Interviewer: The target is the molybdopterin synthase sulfur carrier subunit from Alteromonas: MMKVKLFAQIREVTGTESLEMAVPDDATIEGVRQALMAKGPQWQQALSANVLCACNQTLCDGTMVVSEQDEVAFFPPVTGG

The starting antibody Fv, numbered sequentially along each chain, is: VH: EVQLVESGGGLIQPGGSLRLSCAASGFTFSKYDMSWVRQAPGKGLEWVSVIATGGSTYYADSVKGRFTISRDNSKNTLYLQMSSLRAEDTAVYYCARIDKIRIDYWGQGTMVTVSS VL: DIQMTQSPFTLSASVGDRVTITCRASQSIYIFLNWYQQKPGKAPKLLIYAASRLQSGVPSRFSGSESGTDFTLTISSLQPEDFATYYCQQTDSGPWTFGQGTKVEIK

Modelled complex:
């Protein structure tokens, strides 16, 4: 299982600070974002645009490959962290 | 090269108004969030305001209701309209470009002095 | 509001010294911390962002690290051009706040 952390407006809109999930079939940060967006409308709203990411506390982009035991974070670029 | 050039500072009496401008060049202005950060003489840095690319604005509590940040993307210019100025607003005001949770470029600043 | 407490306020050092500056956040801010350098009469310059990422064009003698709510800027071998004031900044939540600054002076 990998861990996902959500910050600021993303956390507030989804009502979720953290969760665990399986590595998606598309094993990248983008794949994780898409899998999370499939959870429902609030998730689509929070994660659809203007989202930055980190993997294991290192800023990265959506092409970064993920694996089991990784920690992925999503956050907005400016306000609310 | 990225350039940010502030102007509009000066000496003003308490209660007065002043408009700061920041002329931006060397990048696609409309794609970046922009901010004002100030520094009182001999003091540290204080965030003042930010305007997002979508137009949302945010302010430090010390300036809410008195300062208005705005931008004109057709002129590549950031503005800070200051009103009801106080002695504690005396500072160098920096124009700042925001890229991915960081201020990656700063202007040279413009000095605002609020004194009777 | 998140308070950022820097220490020390002033640090005297010689060229070649290893310099460590600490910034403590009043609550968890994850990786959302930046370090800036400012010389007298000049605008600040970004050194480190996201706690540990080196900004393009910044010498590799600068590094950043974190442990919990404690963040550290390290200069591995101080150079003459490194005498300046250093500020941390949190970008976790608004209002974005800066530390008070640490002035690094010639011993």
């Amino acid at each position: 299982m990998m861990k996902v952390k959500l910050f600021a407006q993303i956390r507030e809109v989804t009502g979720t600070e953290s969760l665990e999930m399986a590595v998606p079939d598309d094993a990248t940060i983008e794949g994780v974002r898409q899998a999370l967006m499939a959870k429902g409308p609030q998730w689509q709203q929070a994660l659809s645009a203007n989202v930055l990411c980190a993997c294991n506390q290192t800023l990265c982009d959506g092409t970064m490959v993920v694996s089991e035991q990784d920690e992925v974070a999503f956050f907005p670029p400016v306000t609310g962290g | 090269e990225v350039q940010l050039v502030e102007s509009g500072g000066g000496l003003i009496q308490p209660g007065g108004s002043l408009r700061l401008s920041c002329a931006a060049s060397g990048f696609t202005f409309s794609k970046y969030d922009m901010s004002w950060v100030r520094q009182a003489p001999g003091k540290g840095l204080e965030w003042v305001s930010v305007i997002a690319t979508g137009g949302s604005t945010y302010y430090a509590d010390s300036v809410k209701g008195r300062f208005t940040i705005s931008r004109d993307n057709s002129k590549n210019t950031l503005y800070l309209q200051m009103s009801s100025l106080r002695a504690e607003d005396t500072a160098v005001y920096y124009c700042a470009r925001i890229d991915k949770i960081r201020i990656d470029y700063w202007g040279q600043g413009t000095m605002v002095t609020v004194s009777s | 509001d998140i308070q950022m407490t820097q220490s020390p306020f002033t640090l005297s050092a010689s060229v070649g010294d290893r310099v460590t500056i600490t910034c403590r956040a009043s609550q968890s801010i994850y990786i959302f911390l930046n370090w800036y350098q400012q010389k007298p009469g000049k605008a600040p310059k970004l050194l480190i962002y996201a706690a540990s990422r080196l900004q393009s064009g910044v010498p590799s003698r600068f590094s950043g690290s974190e442990s919990g709510t404690d963040f550290t800027l390290t200069i591995s071998s101080l150079q003459p051009e490194d005498f300046a004031t250093y500020y941390c900044q949190q970008t976790d939540s608004g209002p974005w706040t800066f530390g008070q600054g640490t002035k690094v002076e010639i011993k």

Designer: Every structure and binding change here is computed by a model rather than measured.

Interviewer: Does changing heavy-chain lysine 100 to tryptophan, with light-chain arginine 53 to leucine, weaken binding?

Designer: Yes, the predicted drop is large. Lys100 lies against target Leu52, and Arg53 hydrogen-bonds to the backbone of target Leu59. The variant has no reliable placement on the target. Tryptophan may be too bulky, and leucine's side chain cannot make that bond, but the two effects are inseparable here.

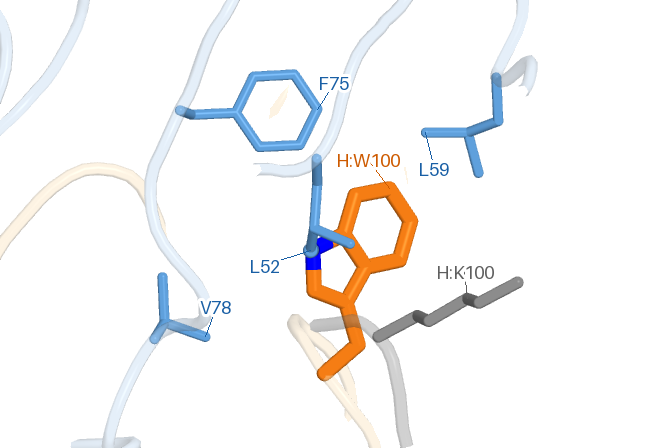
Heavy-chain lysine 100 to tryptophan near target Leu52, Leu59, Phe75 and Val78, with the old side chain gray, the new one orange and the target blue. Throughout, dashed lines are the polar contacts of just the one model drawn; the description keeps to bonds found in a majority of the models.

Interviewer: Will the target be bound less tightly after heavy-chain aspartate 33 to valine and light-chain phenylalanine 32 to glycine?

Designer: Yes, much less tightly, the model says. Asp33 touches target Val78, while Phe32 meets the rings of target Phe7 and Phe75. Glycine leaves no side chain to cover that hydrophobic patch, which may be why the complex becomes uncertain, though the valine could contribute.

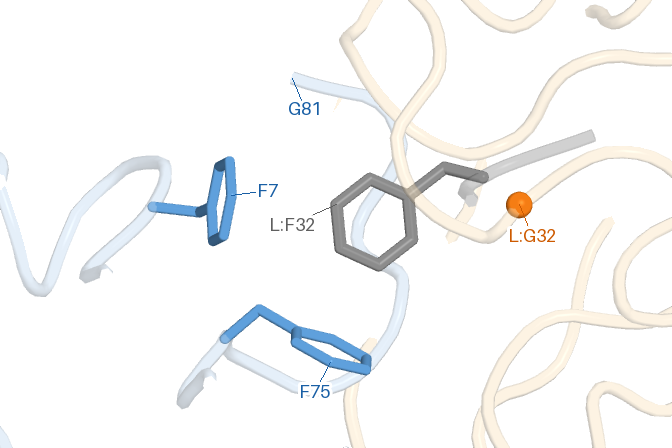
Light-chain phenylalanine 32 to glycine, with target Phe7, Phe75 and Gly81.

Interviewer: Should I prioritize light-chain tyrosine 30 to phenylalanine with phenylalanine 32 to proline?

Designer: No, deprioritize it; predicted binding falls sharply. Tyr30 rests on target Phe7, Gln57 and Ala73 and hydrogen-bonds to target Glu71. Phenylalanine lacks its hydroxyl, while proline removes the neighboring aromatic ring and constrains the loop. No dependable binding arrangement emerges.

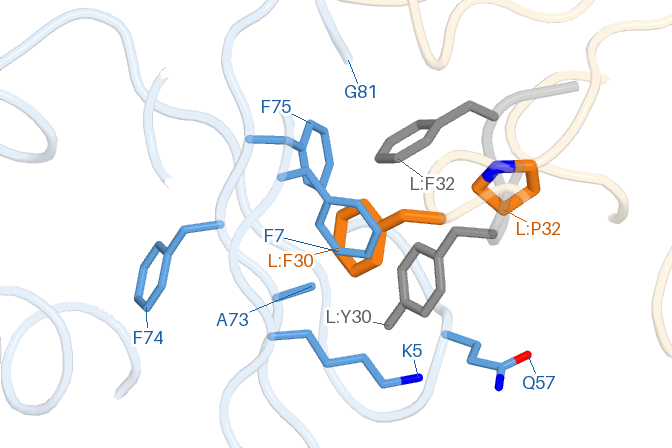
Light-chain tyrosine 30 to phenylalanine and phenylalanine 32 to proline, overlaid on the earlier pose near target Phe7, Gln57 and Phe75.

Interviewer: Is light-chain phenylalanine 32 to tryptophan, alone, an upgrade over the incumbent?

Designer: No, it's a steep predicted downgrade. The model can no longer position the antibody with assurance. Since tryptophan is also aromatic, I infer that the space beside target Phe7 and Phe75 demands a particular size and shape.

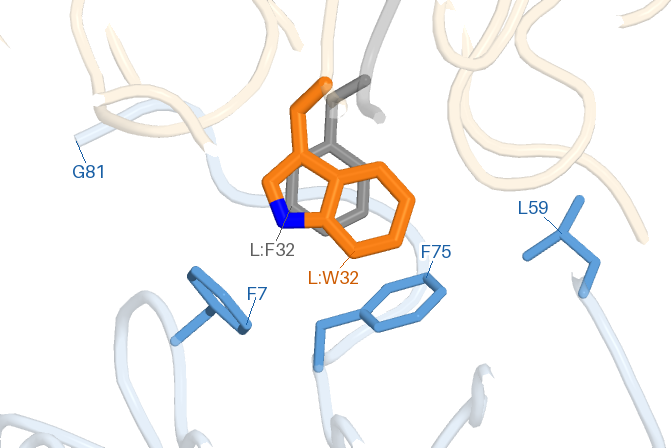
Light-chain phenylalanine 32 to tryptophan, with target Phe7, Leu59, Phe75 and Gly81.

Interviewer: Can you tell me whether heavy-chain isoleucine 98 to valine improves or worsens binding?

Designer: It improves predicted binding greatly and becomes the incumbent. Ile98, in CDR-H3, only grazes target Val78, and valine makes no lasting contact. The gains lie elsewhere: heavy-chain Tyr58 reaches target Gly80, and heavy-chain Lys100 touches target Pro77 and forms a backbone-to-backbone hydrogen bond with Val78. Meanwhile, heavy-chain Asp33 loosens from Val78, and heavy-chain Ile101 loses its backbone bond to Pro77. Removing one methyl group perhaps lets the target's C-terminal tail settle differently.

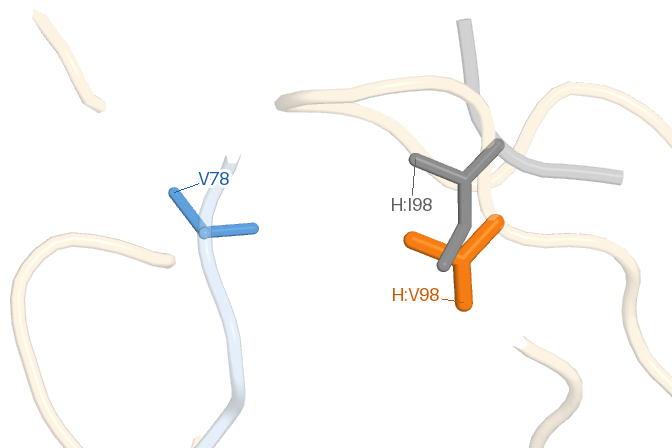
Heavy-chain isoleucine 98 to valine, with target Val78.

Interviewer: Is binding gained or reduced with heavy-chain tyrosine 58 to aspartate and lysine 100 to glycine?

Designer: Heavily reduced in the prediction, with no trustworthy pose. Tyr58 lies against target Gly80 and Gly81, and Lys100 against target Leu52 and Pro77. Both replacements strip away contact surface, and glycine may also loosen the backbone that bonds to target Val78.

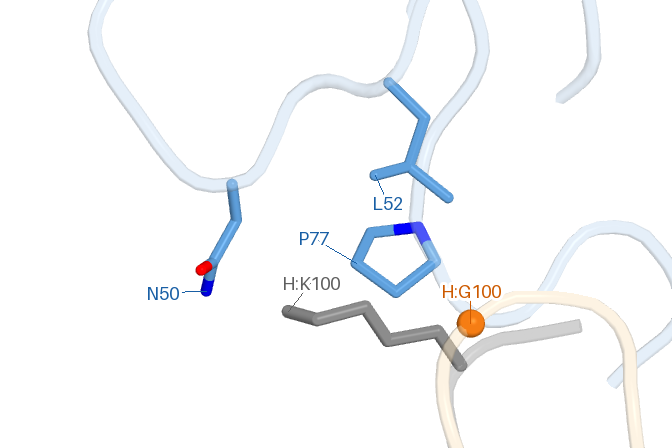
Heavy-chain lysine 100 to glycine, with target Asn50, Leu52 and Pro77.

Interviewer: Does heavy-chain tyrosine 58 to methionine, with light-chain phenylalanine 32 to methionine, weaken binding?

Designer: Yes, substantially, by the model's estimate. Met32 still reaches target Phe7 and Phe75, but Met58 lets go of the terminal glycines. Light-chain Trp96 loses target Gly80 and light-chain Glu66 loses target Gln57. Heavy-chain Asp33 and Val50 pick up target Thr79, evidently without compensating. Flexible methionines may support these surfaces less well than flat rings.

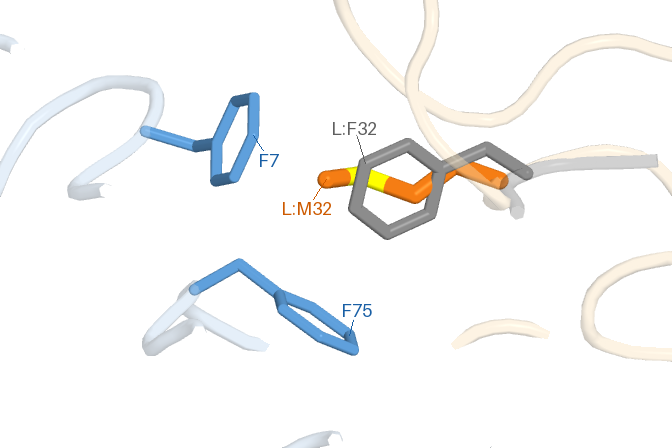
Light-chain phenylalanine 32 to methionine, with target Phe7 and Phe75.

Interviewer: Will the target be bound less tightly after just heavy-chain tyrosine 58 to aspartate?

Designer: Yes, far less tightly in the model, so this edit alone is enough to unsettle the complex. Glycines expose their backbone, which a tyrosine ring can lie flat against. Aspartate offers no such face to target Gly80 and Gly81, and might repel the terminal carboxylate.

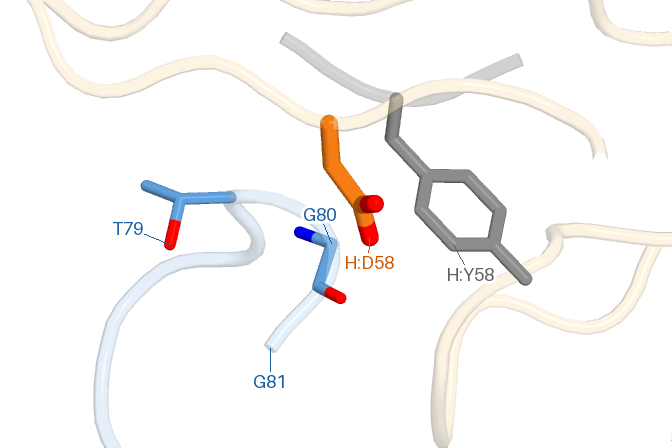
Heavy-chain tyrosine 58 to aspartate, with target Thr79, Gly80 and Gly81.

Interviewer: Should I prioritize heavy-chain aspartate 33 to serine?

Designer: No, expected binding falls a long way. Either residue only brushes target Val78, so the direct contact explains little. However, heavy-chain Lys100 loses target Pro77 and its backbone bond to Val78, and heavy-chain Ile101 loses Val78 too. Light-chain Thr91 and Asp92 gain backbone hydrogen bonds to target Thr79. Asp33 may indirectly help keep the tail against CDR-H3.

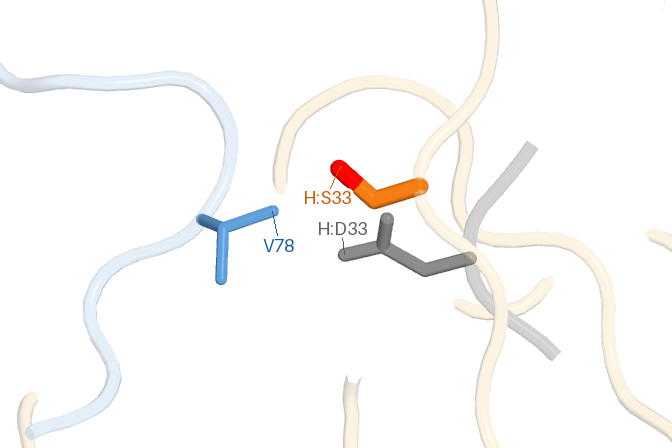
Heavy-chain aspartate 33 to serine, with target Val78.

Interviewer: Is heavy-chain tyrosine 58 to tryptophan, with light-chain tyrosine 30 to aspartate, an upgrade?

Designer: No, it's a major computed downgrade, and the docking is unclear. Tryptophan keeps a ring for the target's glycines, but a bigger one. Aspartate removes the ring from target Phe7 and brings negative charge near target Glu71. Either could be responsible.

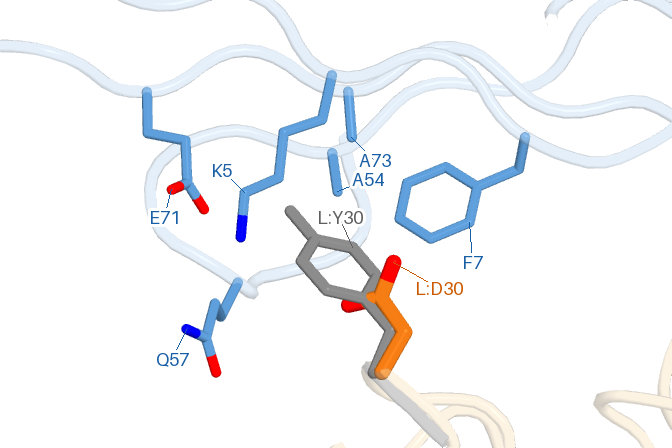
Light-chain tyrosine 30 to aspartate, overlaid on the earlier pose near target Phe7, Gln57, Glu71 and Ala73.

Interviewer: Do heavy-chain lysine 100 to arginine and light-chain phenylalanine 32 to isoleucine improve or worsen binding?

Designer: They worsen predicted binding considerably. Arginine keeps the charge but puts a broader tip by target Leu52 and Pro77. Isoleucine stays hydrophobic but presents a branched shape to target Phe7 and Phe75. The model finds no convincing fit, suggesting that similar chemistry is insufficient at one or both sites.

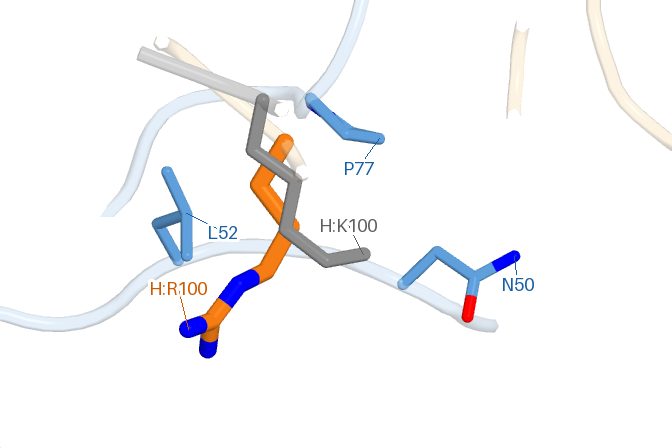
Heavy-chain lysine 100 to arginine, with target Asn50, Leu52 and Pro77.

Interviewer: Is binding gained or reduced with light-chain tyrosine 30 to lysine and glycine 94 to asparagine?

Designer: Greatly reduced, as modelled, and the placement is unresolved. Lysine could in principle pair with target Glu71, but gives up the ring against target Phe7. Gly94 skims target Gly80 and Gly81, where adding a side chain may crowd the tail.

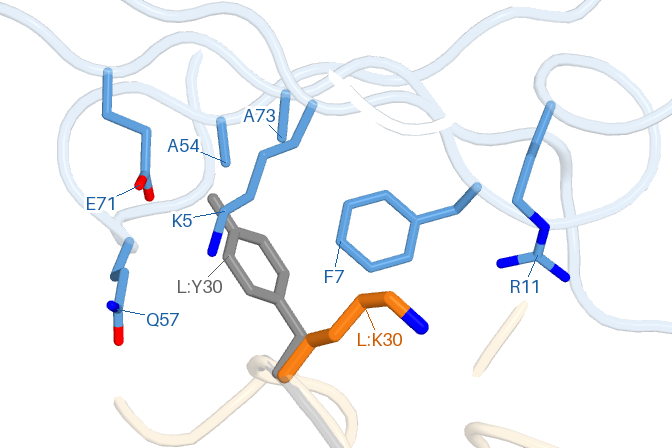
Light-chain tyrosine 30 to lysine, overlaid on the earlier pose near target Lys5, Phe7, Gln57 and Glu71.

Interviewer: Does light-chain tyrosine 30 to leucine, with phenylalanine 32 to tryptophan, weaken binding?

Designer: Yes, the computed loss is large, again without a credible pose. Both original rings contact target Phe7. Trp32 is already disruptive alone in the starting design, so this round says little about leucine beyond its not rescuing the tryptophan.

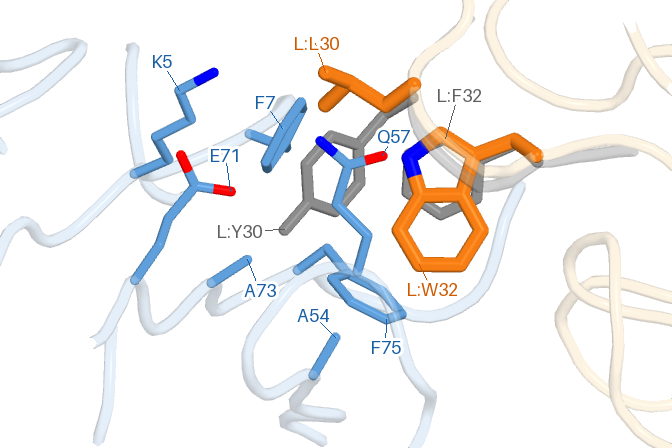
Light-chain tyrosine 30 to leucine and phenylalanine 32 to tryptophan, overlaid on the earlier pose near target Phe7, Gln57 and Phe75.

Interviewer: Will the target be bound less tightly after heavy-chain isoleucine 101 to glutamine and light-chain tyrosine 49 to histidine?

Designer: Yes, much less tightly is the forecast. Ile101 nestles among target Leu59, Phe75 and Val78, and framework Tyr49 also covers Leu59. Both edits bring more polar groups to a greasy surface, plausibly explaining why no clear complex forms in the model.

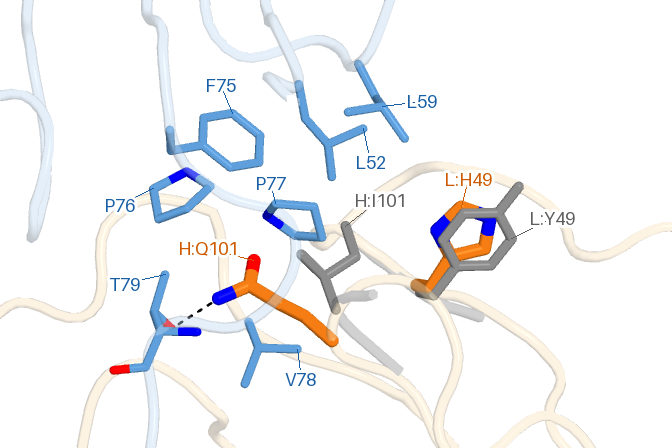
Heavy-chain isoleucine 101 to glutamine and light-chain tyrosine 49 to histidine, near target Leu59, Phe75 and Val78.

Interviewer: Should I prioritize light-chain tyrosine 30 to glycine with threonine 91 to isoleucine?

Designer: No, predicted binding drops steeply and the geometry becomes doubtful. Glycine removes the side chain that meets target Phe7, Gln57 and Ala73. Thr91 touches target Val78, which isoleucine might suit chemically, but its own effect is hidden in this pairing.

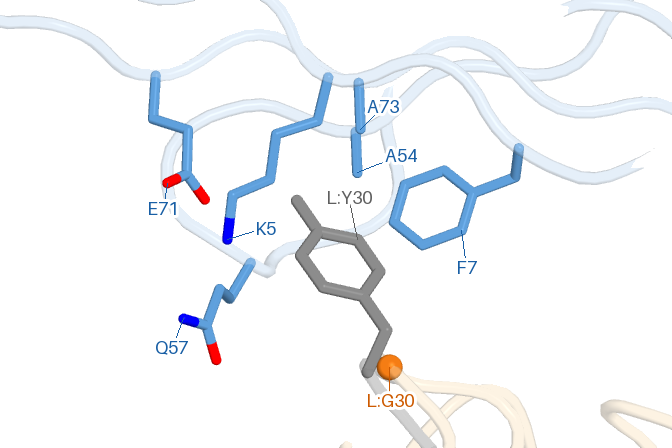
Light-chain tyrosine 30 to glycine, overlaid on the earlier pose near target Phe7, Gln57, Glu71 and Ala73.

Interviewer: Is light-chain isoleucine 31 to valine, with arginine 53 to glycine, an upgrade over the incumbent?

Designer: No, it's a big predicted downgrade, with no settled pose. Ile31 spans target Gln57, Leu59 and Phe75, and valine may fall short. Arg53 now has only a glancing contact with Leu59, though glycine could make its loop too flexible.

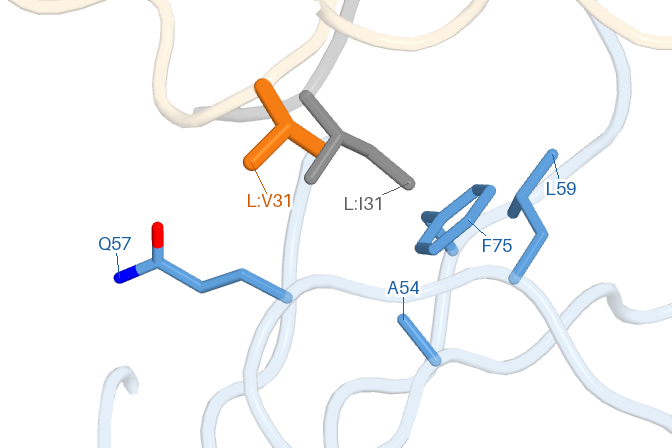
Light-chain isoleucine 31 to valine, with target Ala54, Gln57, Leu59 and Phe75.

Interviewer: Can you tell me whether heavy-chain threonine 53 to serine, with light-chain threonine 91 to leucine, improves or worsens binding?

Designer: It improves predicted binding, and both edits join the incumbent. Neither residue at heavy-chain 53 holds the target steadily. Leu91 keeps the contact with target Val78 and may offer a better hydrophobic match, though neither edit is tested alone. Heavy-chain Ile101 gains target Leu52, while light-chain Tyr30 loses its hydrogen bond to target Glu71, so that bond appears dispensable.

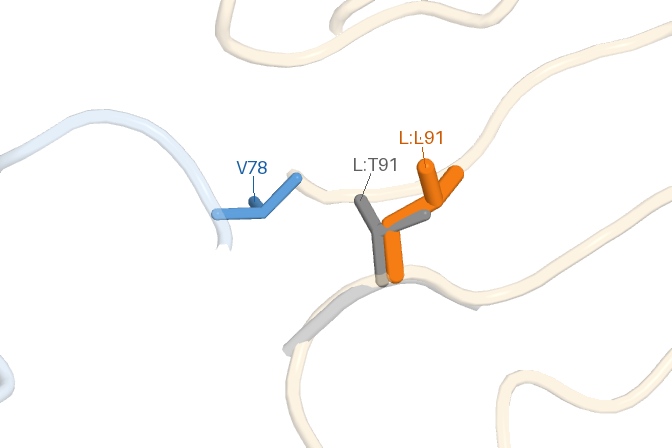
Light-chain threonine 91 to leucine, with target Val78.

Interviewer: Is binding gained or reduced with heavy-chain isoleucine 101 to valine and light-chain arginine 53 to threonine?

Designer: Gained, the model predicts, so both are kept. Val101 retains target Phe75 and Val78 but gives up target Leu52 and Leu59. Thr53, like the arginine, only skirts Leu59. The contacts don't explain the gain, and I can't assign it to either edit.

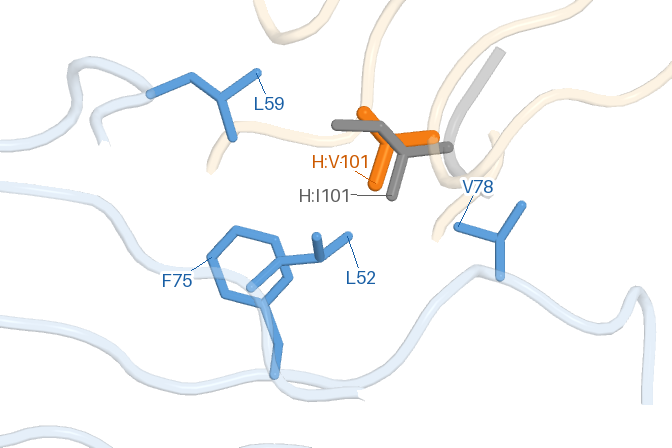
Heavy-chain isoleucine 101 to valine, with target Leu52, Leu59, Phe75 and Val78.

Interviewer: Which design comes out best overall?

Designer: This last incumbent, with a confidently modelled interface and far better predicted binding than the start. It carries heavy-chain Ser53, Val98 and Val101, and light-chain Thr53 and Leu91: VH: EVQLVESGGGLIQPGGSLRLSCAASGFTFSKYDMSWVRQAPGKGLEWVSVIASGGSTYYADSVKGRFTISRDNSKNTLYLQMSSLRAEDTAVYYCARVDKVRIDYWGQGTMVTVSS VL: DIQMTQSPFTLSASVGDRVTITCRASQSIYIFLNWYQQKPGKAPKLLIYAASTLQSGVPSRFSGSESGTDFTLTISSLQPEDFATYYCQQLDSGPWTFGQGTKVEIK

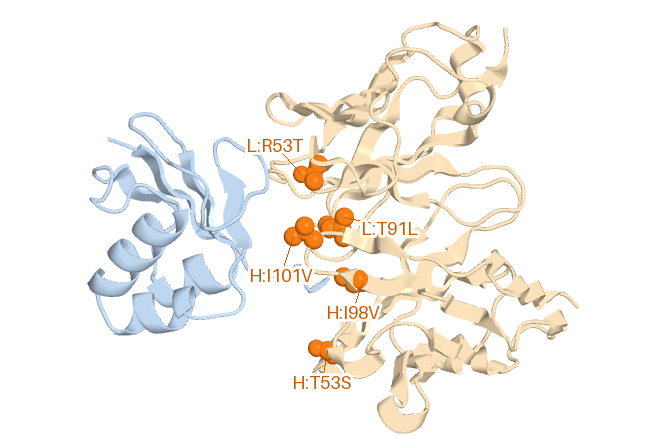
The final complex, with the target pale blue, the binder pale orange and side chains that differ from the start as orange spheres.

Interviewer: What does this target want from a binder?

Designer: The predictions favor covering its hydrophobic face while holding its tail. On the face, light-chain Tyr30 provides a ring for target Phe7, Gln57 and Ala73. Light-chain Ile31 and Phe32 cover target Phe75, and light-chain Tyr49 and Ala50 cover target Leu59.

Along the tail, target Val78 is best served by hydrophobic neighbors, namely heavy-chain Val101 and light-chain Leu91 and Trp96. It also takes a backbone bond from heavy-chain Lys100, which leans on target Leu52. The terminal glycines suit the flat ring of heavy-chain Tyr58 and the bare backbone of light-chain Gly94, which hydrogen-bonds to target Gly81.

The predictions also favor valine at heavy-chain 98 and keeping heavy-chain Asp33, although both apparently act indirectly. The clearest things to avoid are tryptophan at light-chain 32, aspartate at heavy-chain 58 and serine at heavy-chain 33. Replacing light-chain Tyr30 or heavy-chain Lys100, or making the hydrophobic contacts polar, also looks unfavorable, but that evidence comes only from paired edits.